# Nanobody substitutions at the surface of a Nitrososphaerota nucleotide-binding protein

The target was a nucleotide-binding protein from Nitrososphaerota, possibly a single domain of it. Its site combined a helix near the amino terminus, several strands and neighboring loops, with arginines alongside aromatic and aliphatic side chains.

Target sequence: MATREDFSRAAESGKVLAARCPKCSALHLAMTRFCPACGSRGLVAEEVEGRGTVATYTIITVAPEGFEGHTPYAWVVMAIDGTPLRVSGFMAGVASPADLPVGTRVRVAGHDERGVLIERS

Starting nanobody (VHH) sequence: QVQLVESGGGLVQAGGSLRLSCAASRSIFLFDNMGWYRQAPGKQRELVADIEIFGEAGYADSVKGRFTIARDNAKNTAYLQMNSLKPEDTAVYYCNAESWMFGSEDLWGQGTQVTVSS

Structure prediction before any mutation:
Amino acid sequence: MATREDFSRAAESGKVLAARCPKCSALHLAMTRFCPACGSRGLVAEEVEGRGTVATYTIITVAPEGFEGHTPYAWVVMAIDGTPLRVSGFMAGVASPADLPVGTRVRVAGHDERGVLIERS
Amino acid sequence: QVQLVESGGGLVQAGGSLRLSCAASRSIFLFDNMGWYRQAPGKQRELVADIEIFGEAGYADSVKGRFTIARDNAKNTAYLQMNSLKPEDTAVYYCNAESWMFGSEDLWGQGTQVTVSS
């Protein structure tokens, strides 16, 4: 059973923690409790390499309380290579769409109070 | 501080429908997973349905085909559409929201009563 601590540790090592269904072998995000494909429980934690491409993003200029010193940045959805999975995280230094074209190569770089950190590869 | 607020509970006759809503008390980034649990008197709290940030949903066998979970990421809100309600669905329904990719949070609402009369 995957934990939030396991997820953070994987991200600190440049990986993404996922959950594999033992019955149908489908791969899902680590927090998955029922396999969406077959309904089975007891999914098994599995790390995947945190590399991929930008699928979409939102630029943040007004940060939540406590994060004001980090703007501007992007909230990025990354499509993970070789899997059907996506992960979201924060990328520093993105002030406009020109800074981050869709399809840009990116990697998981860590985890802090904002969550997953993402950088250009 | 973020709080979850449930609404939409009440009394309904068997065969009827209700729609529960769960919203965060103030604007924050999205939760990775939102879900509904229920607890009937004398029973353990059970997961009813959950939905992750990209829209994949899972359901307990007892509610499949009758309940639908959805989320509106723009409003940071989850919904549980409950159709063909049975007396066995009577319980307090609790919203849960978790952040794994957006910090580290595990939040619970105070619950909303659903009562299904025969």

All structures were computed models, and every binding outcome was predicted from them rather than measured. Residues are numbered sequentially along each chain, without an antibody numbering scheme. Each step introduced substitutions into the binder and was compared with the best design so far.

## CDR3 and its surroundings

The opening step was p.Trp100Leu + p.Phe102Leu, in the binder's third complementarity-determining loop (CDR3). Trp100 had lain against target Ala2, Thr3, Arg4, Phe7, Ala30 and Met31, and Phe102 against target Trp75, Ser88 and Phe90. The modelled interface deteriorated. Leu100 retained only target Phe7 and Met31, while Leu102 met target His111. Leucines probably covered this broad surface less fully than aromatic rings.

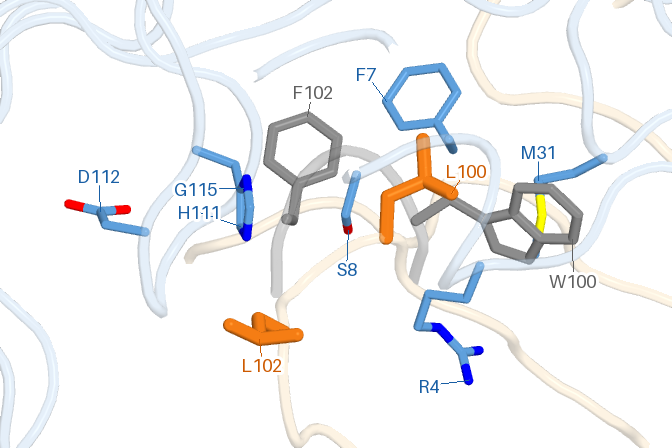
Substitutions p.Trp100Leu + p.Phe102Leu near target Arg4, Phe7, Met31 and His111, with old side chains gray, new ones orange and target residues blue. Only one of the repeated predictions is pictured each time, with dashes for its possible hydrogen bonds; the discussion ignores those that don't recur across predictions.

In p.Gly103Pro, the replaced glycine had formed a backbone hydrogen bond with target Arg114. The change was computed to be favorable and was carried forward. Proline, which cannot donate a backbone hydrogen bond, instead rested against target Phe67 and Arg114, and the backbones of binder Ser99 and Glu105 bonded to target Arg4. Its ring may have stiffened the loop while adding nonpolar contact.

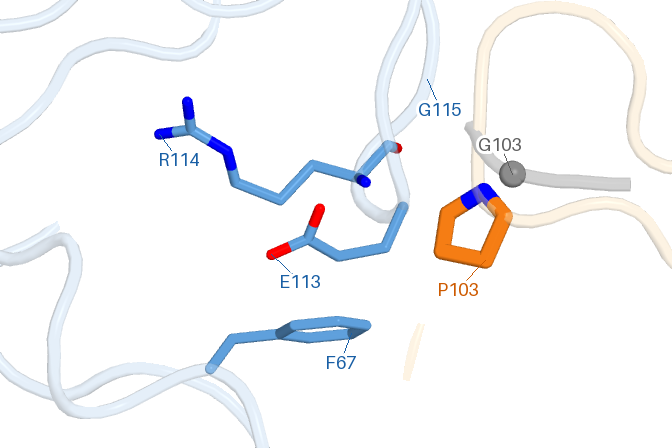
Substitution p.Gly103Pro beside target Phe67 and Arg114.

Next, p.Glu98Asp shortened a CDR3 side chain that had formed a salt bridge with target Arg33. This design was far inferior by the score. Asp98 paired with target Arg4 instead, the binder shifted, and its Phe54 lost target Leu29. The displacement may have mattered more than the shortening itself.

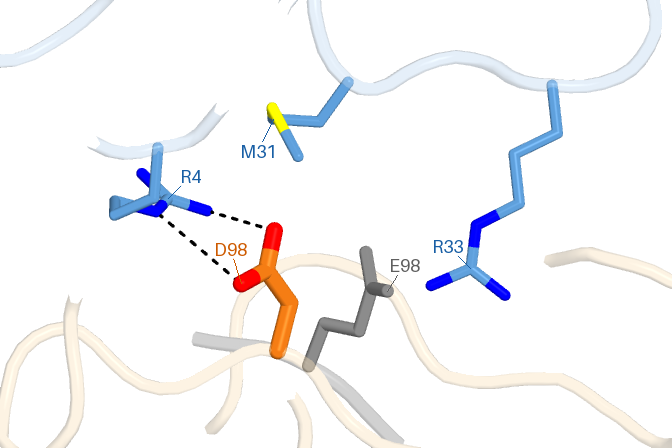
Substitution p.Glu98Asp among target Arg4, Met31 and Arg33.

The pair p.Glu56His + p.Ser104Pro altered a CDR2 contact with target Pro36 and a CDR3 hydrogen bond to target Arg4. The score was essentially unchanged, and neither substitution was kept. His56 still touched Pro36, and Pro104 lay against target Arg4 and Glu113, perhaps offsetting the lost bond.

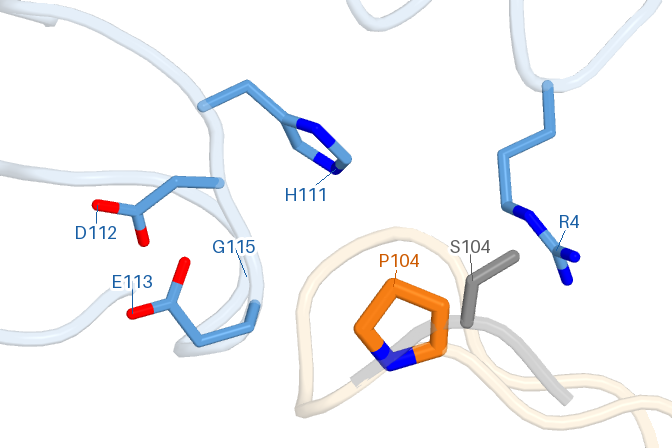
Substitution p.Ser104Pro near target Arg4 and Glu113.

## CDR1, CDR2 and the center of CDR3

Before p.Phe29Tyr + p.Tyr59Asn, Phe29 in CDR1 had no consistent partner, and Tyr59 in CDR2 only grazed target Phe34 and Gly39. The pair was computed to be unfavorable. Tyr29 touched target Pro64 and hydrogen-bonded to target Tyr73, while Asn59 still brushed Phe34. These contacts did not explain the decline.

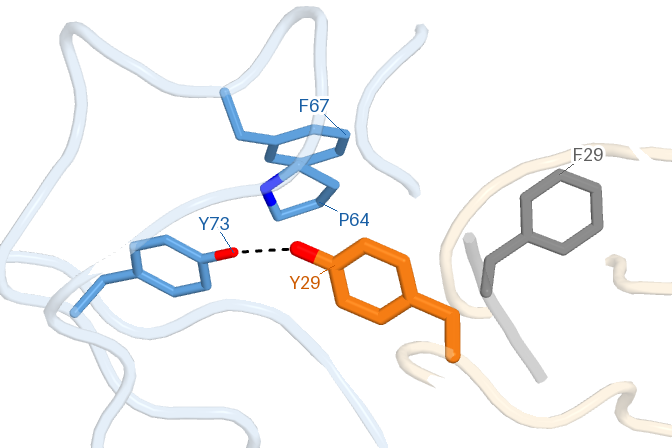
Substitution p.Phe29Tyr near target Pro64, Phe67 and Tyr73.

The step p.Glu98Tyr + p.Trp100Gln replaced both the acid paired with target Arg33 and the tryptophan spanning target Phe7, Met31 and their neighbors. The modelled interface deteriorated sharply. The binder moved, with Tyr98 against target Arg4 and Met31, and Gln100 touching target Phe7 and Gly115 and bonding to the backbone of target Val116. Losing the large indole ring was a plausible cause, although the substitutions were not separated.

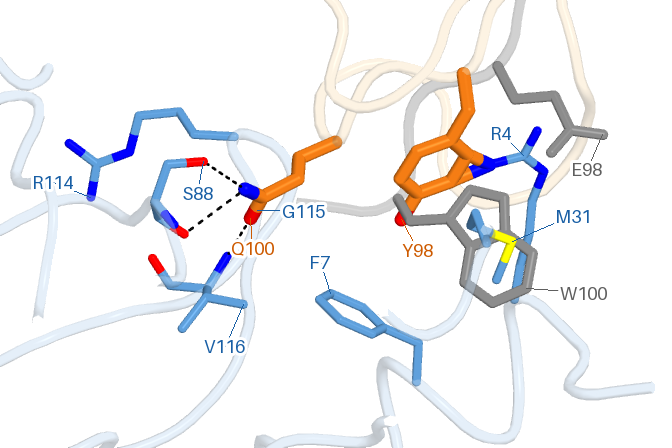
Substitutions p.Glu98Tyr + p.Trp100Gln near target Arg4, Phe7, Met31 and Val116.

In p.Ile28Val + p.Pro103Arg, CDR1 residue Ile28 had lightly touched target Pro64, and Pro103 had rested on target Phe67 and Arg114. The result was inferior by the score. Val28 had no consistent contact, and Arg103 made the backbone bond to Arg114 that glycine had made. This was consistent with a benefit from the proline ring, though Val28 may have contributed.

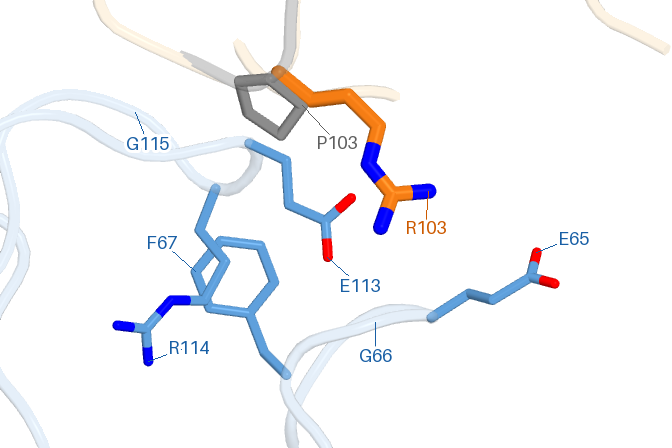
Substitution p.Pro103Arg near target Phe67 and Arg114.

With p.Gly58Ala, a methyl group was added where CDR2 just reached target Phe34. The change was computed to be highly unfavorable. No reliable binding arrangement emerged, so contacts could not be assessed. The position may have needed glycine's small size or backbone freedom.

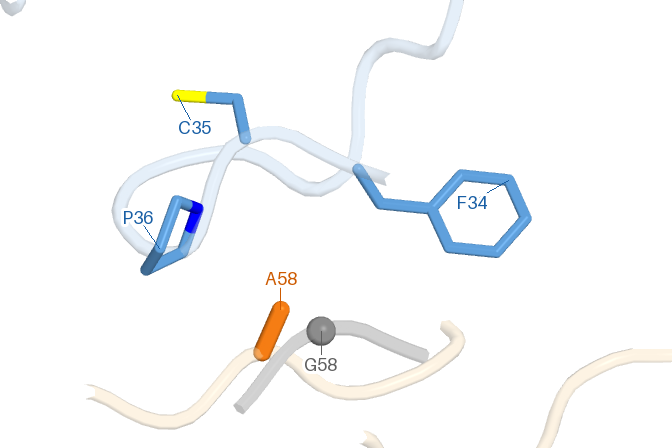
Substitution p.Gly58Ala beside target Phe34, Cys35 and Pro36.

## CDR3 and the target arginines

The substitution p.Asp106Ser removed a CDR3 carboxylate that made only marginal contact with target Arg4. The design proved far inferior by the score. Ser106 had no lasting partner, binder Trp100 lost its backbone bond to target His111, and binder Met101 left target Phe7 and Val87. Aspartate may have helped to position the loop near the positively charged arginine.

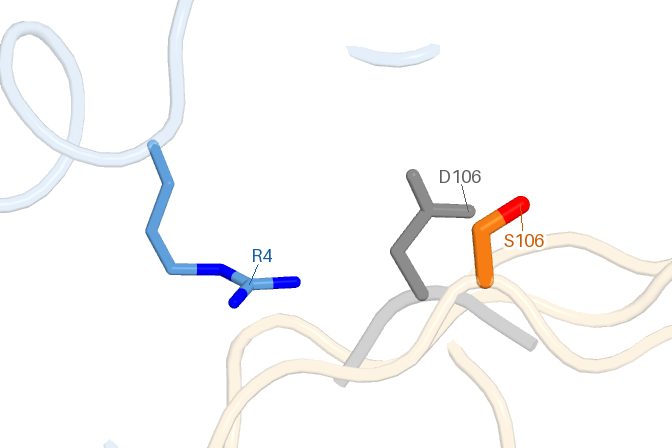
Substitution p.Asp106Ser near target Arg4.

The step p.Ile28Thr + p.Glu105Met changed the isoleucine bordering target Pro64 and a glutamate whose backbone bonded to target Arg4. The modelled interface deteriorated. Thr28 contacted Pro64 and Met105 preserved the bond, but binder Leu30 lost target Trp75, and binder Asp50 lost its bond to the backbone of target Arg33. The cost may therefore have been indirect.

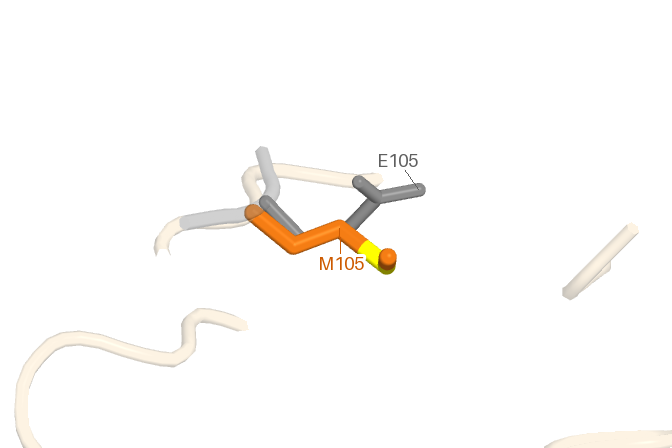
Substitution p.Glu105Met, with no target residue close enough to be drawn.

In p.Glu98Asp + p.Ser104Thr, the original residues had bonded to target Arg33 and Arg4, respectively. This combination was computed to be unfavorable. Asp98 maintained the Arg33 salt bridge, but Thr104 made no consistent contact, and binder Leu30, Asn33 and Phe54 lost target Trp75, Met31 and Leu29, respectively. The salt bridge apparently could not compensate for these losses.

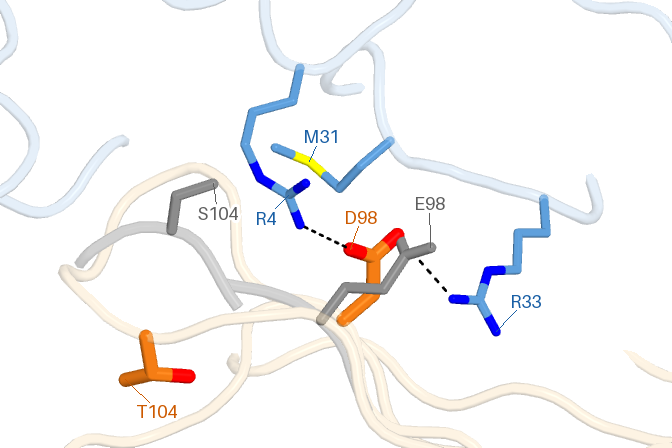
Substitutions p.Glu98Asp + p.Ser104Thr near target Arg4, Met31 and Arg33.

The single substitution p.Phe102Tyr added a hydroxyl to the ring touching target Trp75 and Phe90. By the score, it was inferior. Tyr102 kept Phe90 but exchanged Trp75 for target Arg114, suggesting that the polar group suited the aromatic patch poorly.

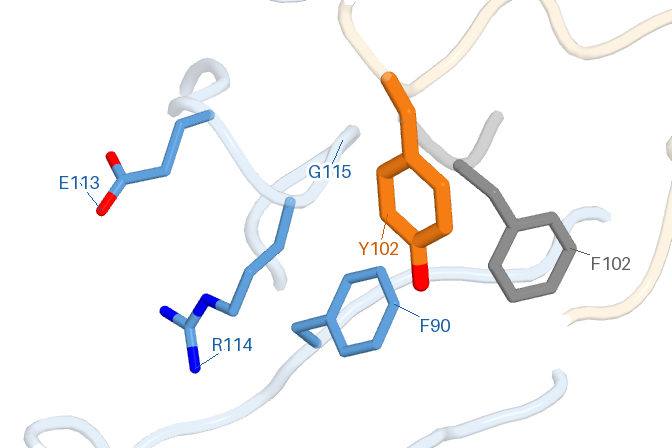
Substitution p.Phe102Tyr near target Phe90 and Arg114, with the old binder laid onto the new pose.

The pair p.Glu98Asp + p.Glu105Arg again altered the partner of target Arg33, together with the residue backbone-bonded to target Arg4. The modelled interface was about level, and the best design so far stayed in place. Asp98 bridged both arginines and binder Asp50 paired with Arg33, while Arg105 only skimmed Arg4. These gains possibly balanced lost contacts with target Trp75 and Met31. The effect of Asp98 thus appeared to depend on its context.

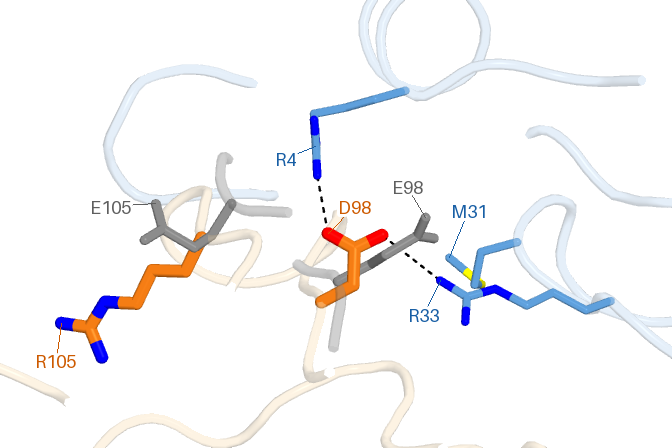
Substitutions p.Glu98Asp + p.Glu105Arg near target Arg4, Met31 and Arg33.

The step p.Tyr59Asn + p.Glu98Gly removed the ring bordering target Phe34 and Gly39 and the side chain paired with target Arg33. The modelled interface improved, and both substitutions were carried forward. Asn59 and Gly98 made only faint contacts, but binder Asn33 and Asp50 gained hydrogen bonds to the backbones of target Met31 and Phe34, respectively. Binder Met101 lost its backbone bond to target Val116. The smaller residues may have let the target loop settle closer, although neither was tested alone.

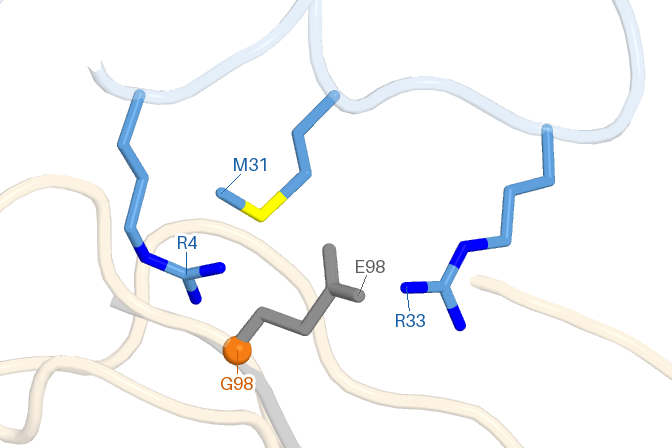
Substitution p.Glu98Gly near target Arg4, Met31 and Arg33.

## CDR2 and the base of CDR3

Before p.Phe54Met + p.Glu56Met, Phe54 had covered target Leu29, Val77, Arg86, Val87 and Ser88, and Glu56 had touched target Pro36. The pair was computed to be strongly unfavorable. Met56 retained Pro36, but Met54 reached only target Trp75 and Val77. A flexible chain probably filled this strand surface less well than a flat ring.

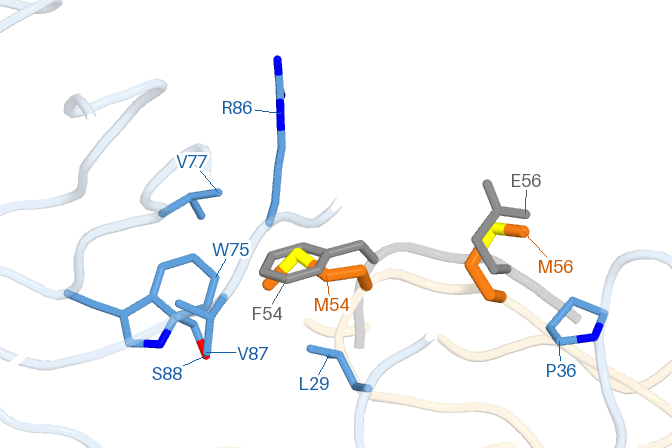
Substitutions p.Phe54Met + p.Glu56Met near target Leu29, Pro36, Trp75, Val77 and Arg86.

The substitution p.Asp106Glu lengthened an acid that now formed salt bridges with target Arg4 and Arg33. The modelled interface deteriorated greatly. Glu106 held only Arg33, and binder Phe29 lost target Pro64, Phe90 and Arg114. Since serine had also fared poorly, both the charge and the reach of aspartate appeared to matter.

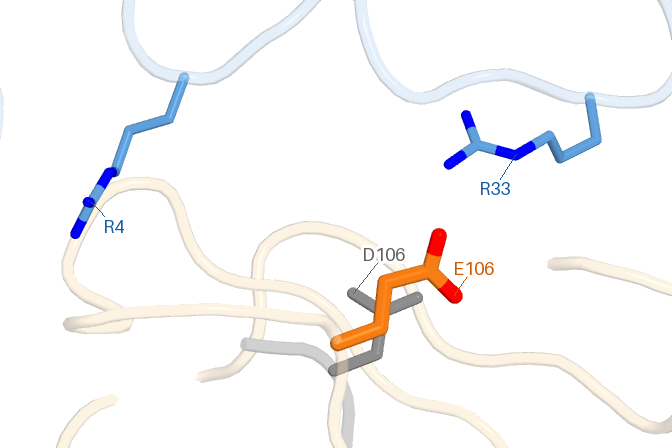
Substitution p.Asp106Glu near target Arg4 and Arg33.

## The interface as a whole

The best design overall carried p.Tyr59Asn + p.Glu98Gly + p.Gly103Pro. It was far superior to the starting nanobody by the score, and its interface was predicted with confidence.

Final sequence: QVQLVESGGGLVQAGGSLRLSCAASRSIFLFDNMGWYRQAPGKQRELVADIEIFGEAGNADSVKGRFTIARDNAKNTAYLQMNSLKPEDTAVYYCNAGSWMFPSEDLWGQGTQVTVSS

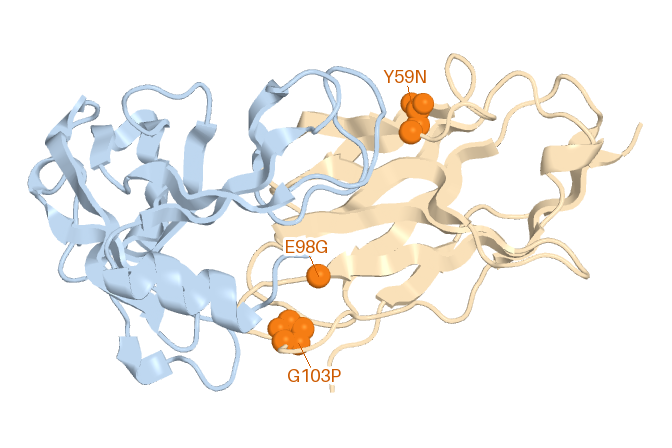
The whole final complex, with the target pale blue, the binder pale orange and side chains that differ from the start as orange spheres.

The predictions favored aromatic coverage of the target's nonpolar surfaces: binder Trp100 over target Phe7 and Met31, Phe54 over target Leu29 and Val77, and Phe29 and Phe102 near target Phe67. Of these, only position 102 was tested alone. At target Arg4 and Arg33, they favored aspartate at binder position 106, with binder Asp50 bonding to the backbone of target Arg33 and Phe34. They also favored proline at binder position 103, glycine at 58, and glycine at 98 together with asparagine at 59.

The changes to avoid, by the same predictions, were shrinking the binder's aromatic residues, adding a hydroxyl at 102, enlarging Gly58, and neutralizing or lengthening Asp106.